Target, a GIY-YIG nuclease from Pseudomonadota: MKRQPTVYILASKGNGTLYTGVTSDLVKRVWQHREELAEGFTKKYSVKTLVWFEQHSTMETAITSEKLIKNWKRAWKIRLIKESNPEWRDLYQEIL

Starting binder, a nanobody (VHH): QVQLQESGGGLVQPGGSLRLSCAASGRTFSIFAMGWFRQAPGKGREFVASIGLIDNITDYTDSVKGRFTISRDNAKNTMYLQMNNLKPEDTATYYCARGRGLIALSSEEKYRHWGQGTQVTVSS

Co-folded model of the target and the binder:
């Protein structure tokens, strides 16, 4: 996929622990999470499966989206994911 | 399940105004981008306007810029299309649609849920 500002959600499993992030390079960032090379929450709780993402034209709107999603109720995050990914598929192969 | 219902259509003279409403039922209206599309007799459905969640980003097809204004009221789960200076070529069935994400999009295939449509007829 083309490198663009992107907001994304990782899950530990279907309906599992969720992590919201933002990056300018989704493929590299998700690879880092899958290899547990990024320190912090996702490594600590093995949250590494890409389950949702949205590409933006600017980093500003991607960061704003990330901050908004982080403050959502869990139910809203799940609704967002299941709208396009009801089976909680690992999307990593689809972005390569 | 999400259900969308358009209202506010009708018959109006050229130069007139109408305000369309799109009421959403179901959960989480406020987290998705929304759009208006229209279909004239014998033609395909075309993009009119969209509104994203983030920074109130809006987009319009060129033929309606400056005349139409899209807005949303998340407390009422309602999206609006204010249509001013209406022209005969605006005659169509207008559909509201809900997207799959947060940002405004103009492509029909990016929208999952659709209303039944409301007729707008601009004729002298």
């Amino acid at each position: 996929m083309k490198r663009q500002p992107t907001v994304y959600i990782l899950a530990s499993k279907g309906n599992g622990t969720l992590y919201t992030g933002v990056t300018s390079d989704l493929v590299k960032r998700v690879w880092q999470h899958r290899e547990e090379l990024a320190e912090g929450f996702t490594k600590k709780y093995s949250v590494k499966t890409l389950v949702w993402f949205e590409q933006h034209s600017t980093m500003e709107t991607a960061i704003t989206s990330e901050k908004l999603i982080k403050n959502w109720k869990r139910a809203w995050k799940i609704r967002l994911i299941k709208e396009s990914n009801p089976e909680w598929r690992d999307l990593y192969q689809e972005i390569l | 399940q999400v259900q969308l219902q358009e209202s506010g259509g009708g018959l109006v003279q050229p130069g007139g105004s109408l305000r369309l409403s799109c009421a959403a039922s179901g959960r989480t209206f406020s987290i998705f981008a929304m759009g208006w599309f229209r279909q004239a007799p014998g033609k395909g459905r075309e993009f009119v306007a969209s509104i994203g969640l983030i920074d109130n980003i809006t987009d319009y097809t060129d033929s309606v810029k400056g005349r139409f204004t899209i807005s949303r009221d998340n407390a009422k789960n309602t999206m609006y299309l204010q249509m001013n200076n209406l022209k005969p070529e605006d005659t169509a069935t207008y559909y509201c649609a809900r997207g799959r994400g947060l940002i405004a999009l103009s492509s029909e295939e990016k929208y999952r849920h659709w209303g039944q449509g409301t007729q707008v007829t601009v004729s002298s």

The site was a largely helical face of the target. It combined hydrophobic side chains (Trp52, Leu68, Ile69, Trp72, Trp76, Leu80) with polar and charged ones, including Glu54, His56, Thr64, Arg79 and Glu83. All three of the binder's CDR loops reached it. Residues are numbered sequentially along each chain, not by an antibody scheme. All structures and outcomes came from comparing predicted complexes, and none was measured.

## Candidate 1: Ile54Val and Ile57Asp

In the starting binder, Ile54 of CDR2 lay against the target's Thr64 and Ser65, while Ile57 only grazed Thr61. The calculation strongly favored the pair, which became the current lead. Val54 kept Thr64 alone, Asp57 made no lasting contact, and binder Leu53 lost the target's Leu68. Contacts do not explain the gain, and neither swap can be credited separately.

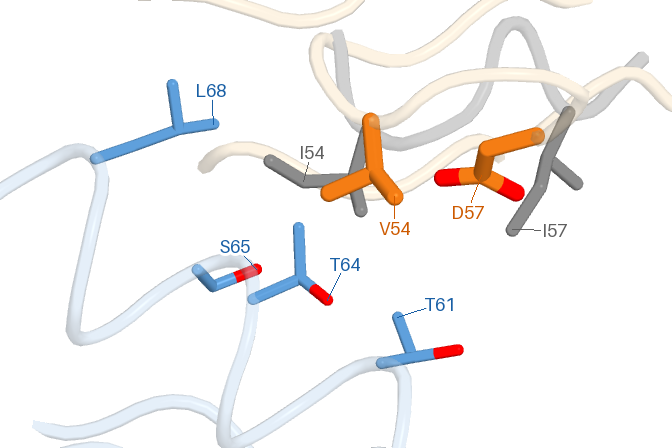
Ile54Val and Ile57Asp near target Thr61, Thr64, Ser65 and Leu68, with old side chains in gray, new ones in orange and target residues in blue. The close-ups each come from a single predicted structure, whose polar contacts are dashed; the text follows the consensus of the predictions, so the two can differ.

## Candidate 2: Leu102Val

Leu102 of CDR3 nestled among the target's Trp52, Ser65, Ile69, Trp72 and Leu80, with a backbone hydrogen bond to Glu54. The swap was disfavored and was dropped. Valine retained the bond but packed only against Ile69 and Trp72, although binder Leu53 regained Leu68. The shorter side chain probably underfilled this hydrophobic pocket.

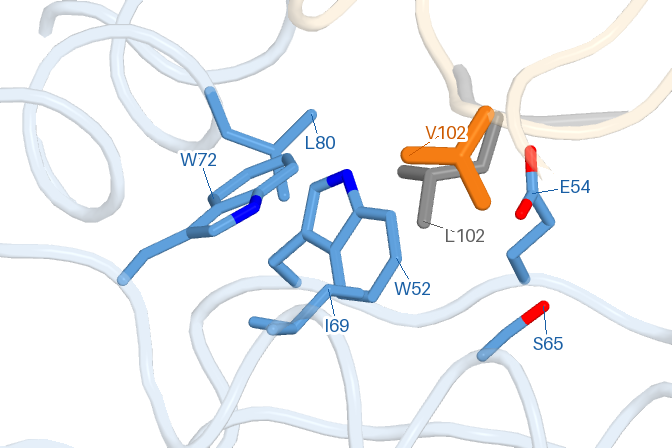
Leu102Val among target Trp52, Glu54, Ser65, Ile69, Trp72 and Leu80.

## Candidate 3: Arg100Tyr and Leu102Pro

Arg100 of CDR3 brushed the target's Trp52, Leu80, Glu83 and Ser84, and Leu102 occupied the pocket. This candidate was heavily disfavored, leaving the current lead in place. No reliable pose emerged. Proline lacks both leucine's reach and a backbone NH, so it may have compromised packing and hydrogen bonding, though tyrosine could also have contributed.

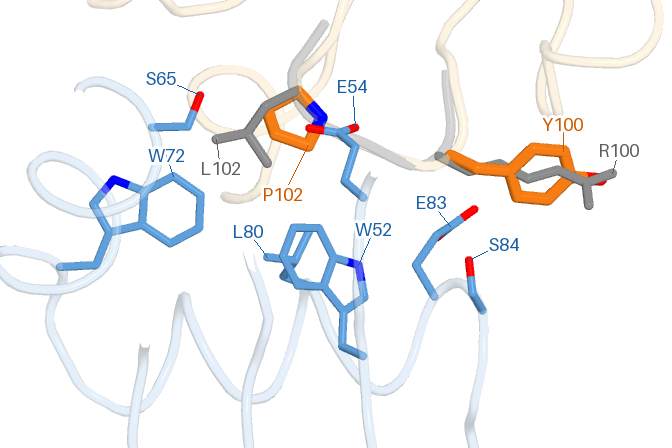
Leu102Pro and Arg100Tyr, overlaid on the earlier design's pose, near target Trp52, Glu54, Trp72, Leu80 and Glu83.

## Candidate 4: Leu53Ile

Leu53 of CDR2 rested on the target's Trp72. The calculation favored isoleucine, and this candidate became the current lead. Ile53 reached Leu68 as well as Trp72, while binder Leu102 exchanged packing on Ser65 for packing on Glu54. Moving the branch nearer the backbone, with no change in size, apparently fitted the two hydrophobic partners better.

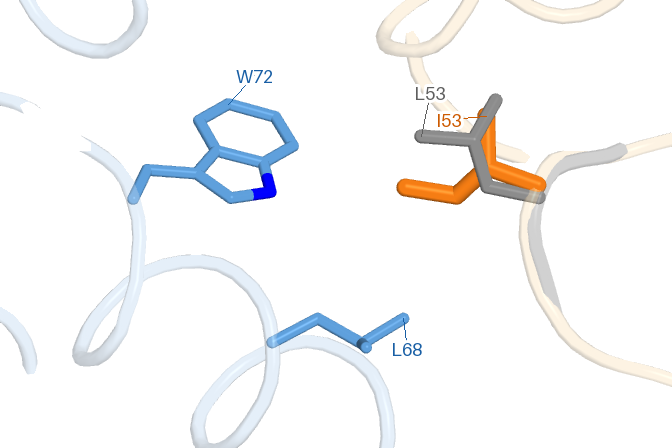
Leu53Ile beside target Leu68 and Trp72.

## Candidate 5: Phe32Ile and Ile53Val

Phe32 of CDR1 covered the target's Arg79, Leu80 and Glu83, and Ile53 spanned Leu68 and Trp72. The pair was strongly disfavored and discarded. Ile32 made only glancing contact with Leu80 and Glu83, Val53 lost Trp72, and binder Thr28 came away from Arg79. Both smaller side chains gave up packing, so either could account for the decline.

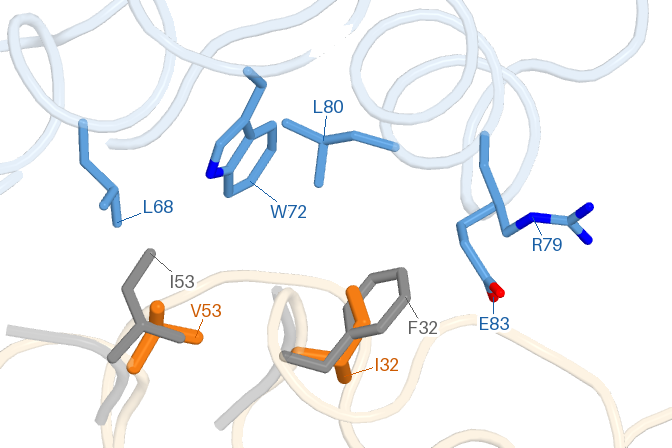
Phe32Ile and Ile53Val with target Leu68, Trp72, Arg79, Leu80 and Glu83.

## Candidate 6: Thr28Ala and Gly101Arg

Thr28 of CDR1 leaned on the target's Arg79, while Gly101 of CDR3 skimmed Glu54. The calculation disfavored the combination by a wide margin, and it was not kept. Ala28 still met Arg79, and Arg101 packed against Glu54 without forming a salt bridge. Elsewhere, binder Ile31 lost Leu80 and Phe32 lost Arg79, suggesting that one or both swaps had unsettled CDR1.

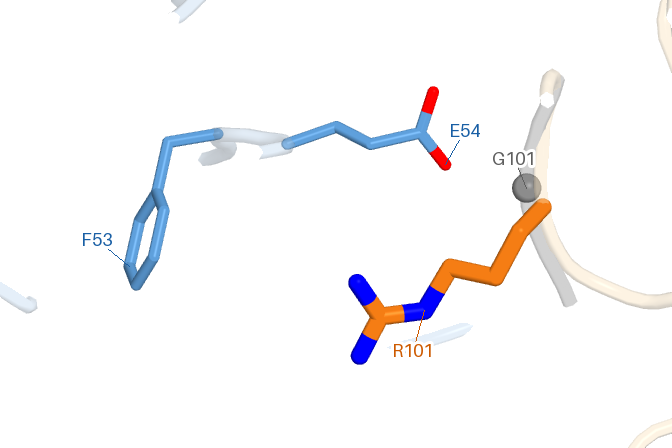
Gly101Arg next to target Phe53 and Glu54.

## Candidate 7: Leu102Val with Ile53 present

In the current lead, binder Leu102 contacted the target's Trp52, Glu54, Ile69 and Leu80. Valine was again disfavored and set aside. It kept the backbone bond to Glu54 but packed only on Trp52 and Leu80. Binder Ser30 gained Trp76, Ile53 gained Ile69, and Ile103 formed a backbone bond to Glu54, yet these evidently did not make up for a less well filled pocket.

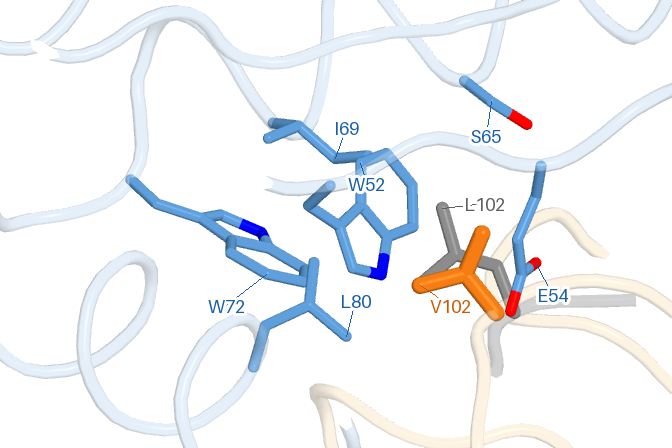
Leu102Val with target Trp52, Glu54, Ser65, Ile69, Trp72 and Leu80.

## Candidate 8: Ile103Leu

Ile103 of CDR3 sat against the target's Glu54 and His56. Leucine was disfavored, so isoleucine stayed. The same two partners remained in contact, leaving the result unexplained. One possibility is that isoleucine's β-branch better supports an extended backbone beside the target strand that carries Glu54.

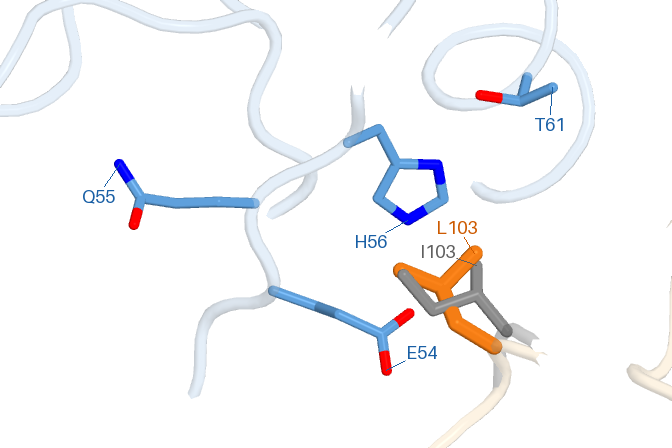
Ile103Leu near target Glu54, Gln55, His56 and Thr61.

## Candidate 9: Ser30Gly and Leu102Phe

Ser30 of CDR1 lightly touched the target's Trp76, and Leu102 filled the pocket lined by Trp52, Ile69 and Leu80. The calculation weighed heavily against these swaps, and neither was retained. The binder could not be placed with confidence. A rigid aromatic ring may have been too bulky for the pocket, although glycine could also have loosened CDR1.

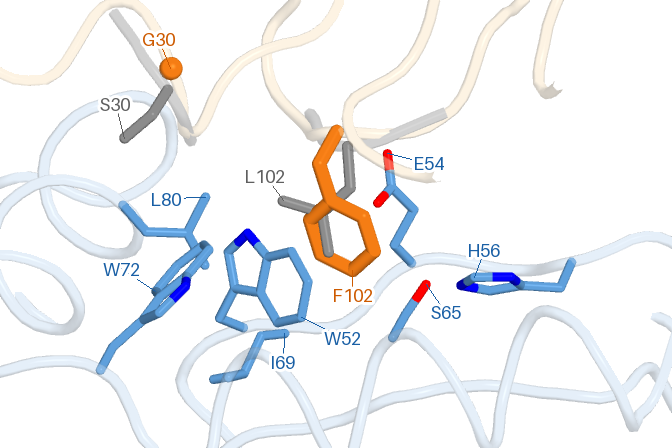
Leu102Phe and Ser30Gly, with target residues including Trp52, Ile69, Trp72 and Leu80.

## Candidate 10: Arg100Phe and Leu102Met

Binder Arg100 made marginal contact with the target's Glu83, while Leu102 held the pocket. The pair was strongly disfavored, and the current lead stood. Phe100 packed on Glu83. Met102 kept the backbone bond to Glu54 and touched Trp52, Ser65, Ile69, Trp72 and Leu80. These ample contacts do not explain the loss, which could have come from either swap.

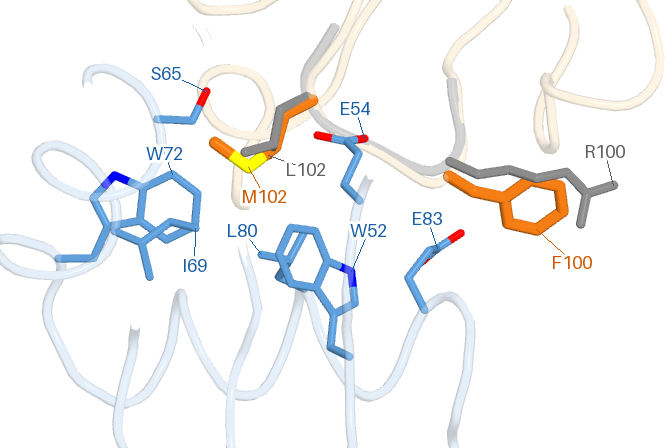
Leu102Met and Arg100Phe with target Trp52, Glu54, Ile69, Trp72, Leu80 and Glu83.

## Candidate 11: Phe32Gly and Ile103Leu

Binder Phe32 lay across the target's Arg79, Leu80 and Glu83, and Ile103 against Glu54 and His56. This candidate was sharply disfavored and abandoned. It yielded no dependable pose. Because Ile103Leu alone had cost less, removing the Phe32 ring probably added to the damage.

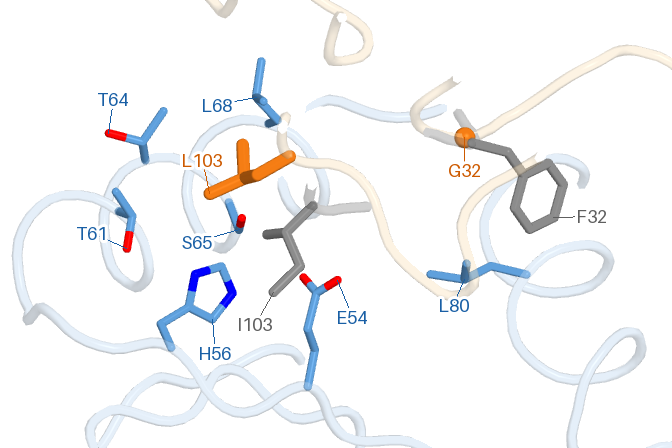
Ile103Leu and Phe32Gly, with target residues including Glu54, His56 and Leu80.

## Candidate 12: Arg100His

Binder Arg100 only just reached the target's Glu83. The calculation was essentially indifferent to histidine, and the current lead was unchanged. His100 packed against Glu83 to no evident advantage. Arginine had formed no salt bridge there, which may explain why its charge was dispensable.

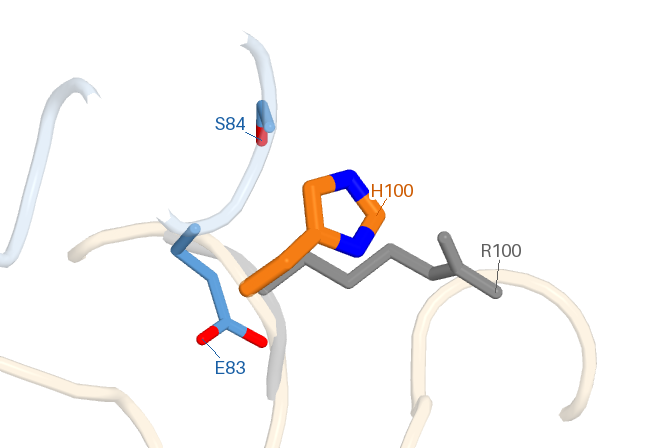
Arg100His beside target Glu83 and Ser84.

## Candidate 13: Phe32Asn and Gly101Ser

Binder Phe32 rested on the target's Arg79, Leu80 and Glu83, and Gly101 grazed Glu54. Together the swaps were strongly disfavored and went no further. The predicted placement was too uncertain to assign contacts. Small, polar asparagine would poorly replace a ring covering Leu80, and serine may have restricted the CDR3 backbone, but the two effects were not separated.

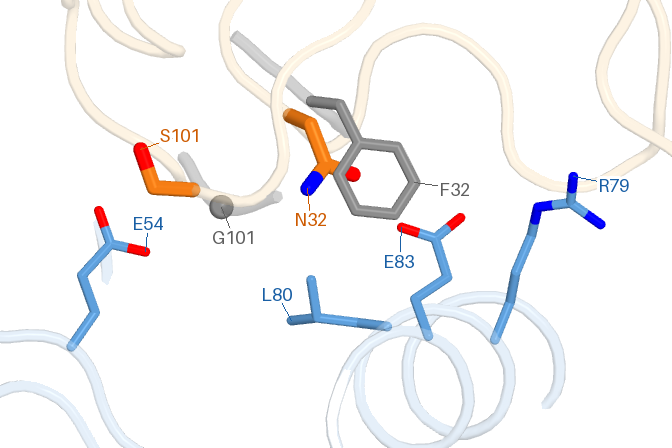
Phe32Asn and Gly101Ser with target Glu54, Arg79, Leu80 and Glu83.

## Candidate 14: Arg27Met and Thr28Ser

In CDR1 of the current lead, Arg27 had no persistent partner and Thr28 touched the target's Arg79. The pair was neither favored nor disfavored and was not adopted. Met27 also lacked a partner, Ser28 merely brushed Trp76 and Arg79, and binder Ser30 settled against Trp76. These side chains at the rim seemed to contribute little.

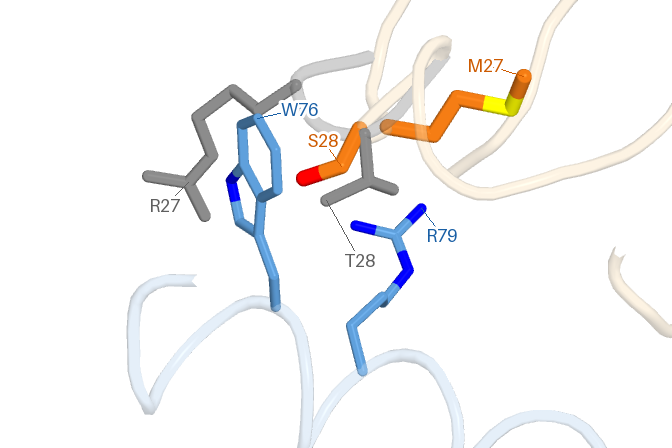
Thr28Ser and Arg27Met near target Trp76 and Arg79.

## Candidate 15: Arg100Lys and Arg112Asn

In CDR3, Arg100 skimmed the target's Glu83, while Arg112 formed a salt bridge with it. The calculation showed no real preference, so both arginines stayed. Lys100 lightly touched Leu80 and Glu83, and Asn112 hydrogen-bonded to Glu83. A neutral donor apparently sufficed at position 112, perhaps because binder Arg98 could already pair with that carboxylate.

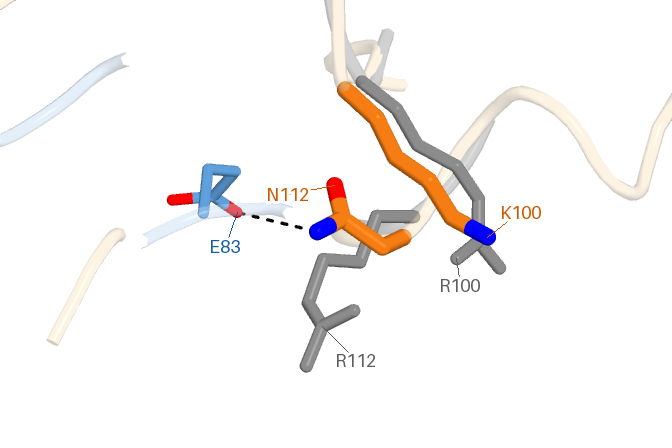
Arg100Lys and Arg112Asn around target Glu83.

## Candidate 16: Ile31Val and Arg100Ile

Ile31 of CDR1 contacted the target's Trp72, Trp76, Arg79 and Leu80, whereas Arg100 scarcely met Glu83. The pair was favored by the calculation and became the current lead. Val31 gave up Arg79 but kept the three hydrophobic partners, and Ile100 packed on Glu83. Binder Arg27 gained a backbone hydrogen bond to Trp76, and Ser30 packed against the same residue. CDR1 may have seated more closely, although neither swap was tested alone.

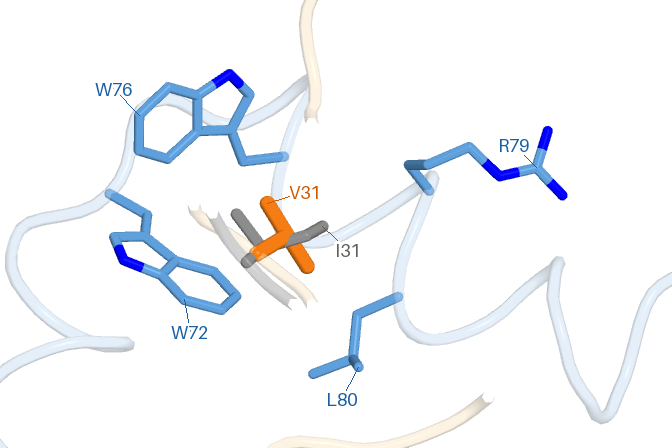
Ile31Val among target Trp72, Trp76, Arg79 and Leu80.

## Candidate 17: Arg98Gln and Leu102His

Arg98 of CDR3 formed a salt bridge with the target's Glu83 while lying near the like-charged Arg79. Leu102 touched Trp52, Glu54, Ile69, Trp72 and Leu80. The calculation strongly disfavored the swaps, and both were dropped. No trustworthy pose was obtained. Losing the ion pair, placing a polar ring in a hydrophobic pocket, or both could have been responsible.

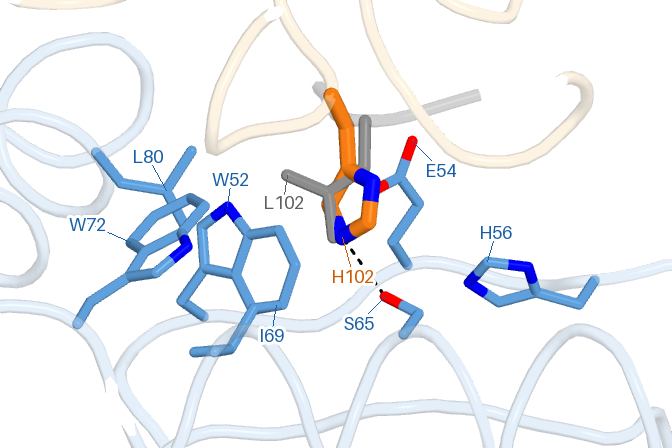
Leu102His, with target residues including Trp52, Glu54, Ile69, Trp72 and Leu80.

## Candidate 18: Phe32Gly and Ile100Val

Binder Phe32 spanned the target's Arg79, Leu80 and Glu83, and Ile100 also lay against Glu83. This pair was heavily disfavored, so the current lead remained. Gly32 had no stable partner and Val100 only grazed Leu80. Binder Ile53 gained Ser65, but Arg27 and Ser30 lost Trp76, and Val31 lost Leu80. The pattern suggested that CDR1 had loosened once both side chains were trimmed.

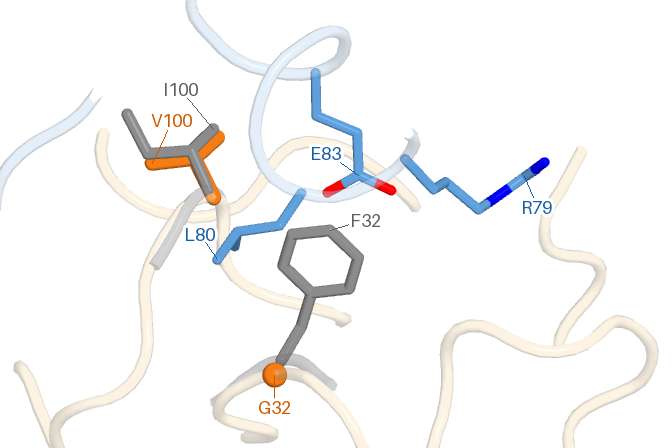
Phe32Gly and Ile100Val near target Arg79, Leu80 and Glu83.

## The final design and what the target prefers

Candidate 16 was the best overall, carrying Ile31Val, Leu53Ile, Ile54Val, Ile57Asp and Arg100Ile. It was strongly favored over the starting binder, and its interface was predicted with confidence.

Final sequence: QVQLQESGGGLVQPGGSLRLSCAASGRTFSVFAMGWFRQAPGKGREFVASIGIVDNDTDYTDSVKGRFTISRDNAKNTMYLQMNNLKPEDTATYYCARGIGLIALSSEEKYRHWGQGTQVTVSS

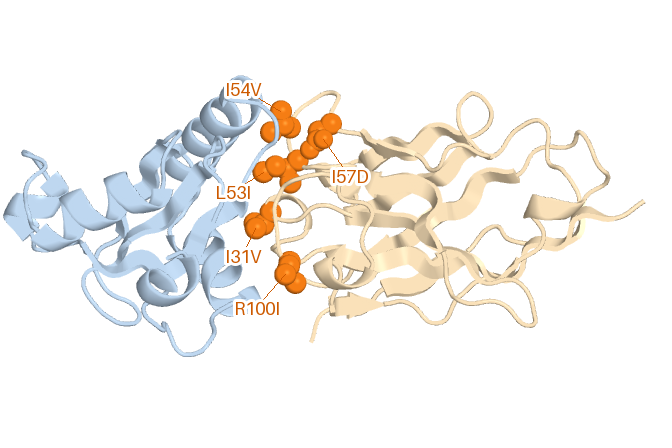
The whole final complex, with the target in pale blue, the binder in pale orange and side chains that differ from the start as orange spheres.

The predictions favored leucine at binder position 102, filling the target pocket of Trp52, Ile69, Trp72 and Leu80 while its backbone bonded to Glu54. They also favored the ring of Phe32 over the target's Arg79, Leu80 and Glu83. Every candidate that replaced either residue was disfavored, although only Leu102Val was tested alone.

Around these anchors, the calculation preferred β-branched hydrophobic side chains. Binder Ile53, against the target's Leu68 and Trp72, and Ile103, against Glu54 and His56, each outperformed leucine. Val31 on the target's tryptophans, Val54 on Thr64 and Ile100 on Glu83 belonged to favored pairs. The target's Glu83 also took polar partners, with a salt bridge from binder Arg98, a hydrogen bond from His113 and one to its backbone from Arg112. Binder positions 27, 28, 100 and 112 tolerated some variation.

The predictions argued against shortening Leu102 or exchanging Ile103 for leucine. On evidence from paired swaps only, they also discouraged shrinking Phe32, replacing Gly101 or Arg98, and putting proline, methionine or an aromatic ring at position 102.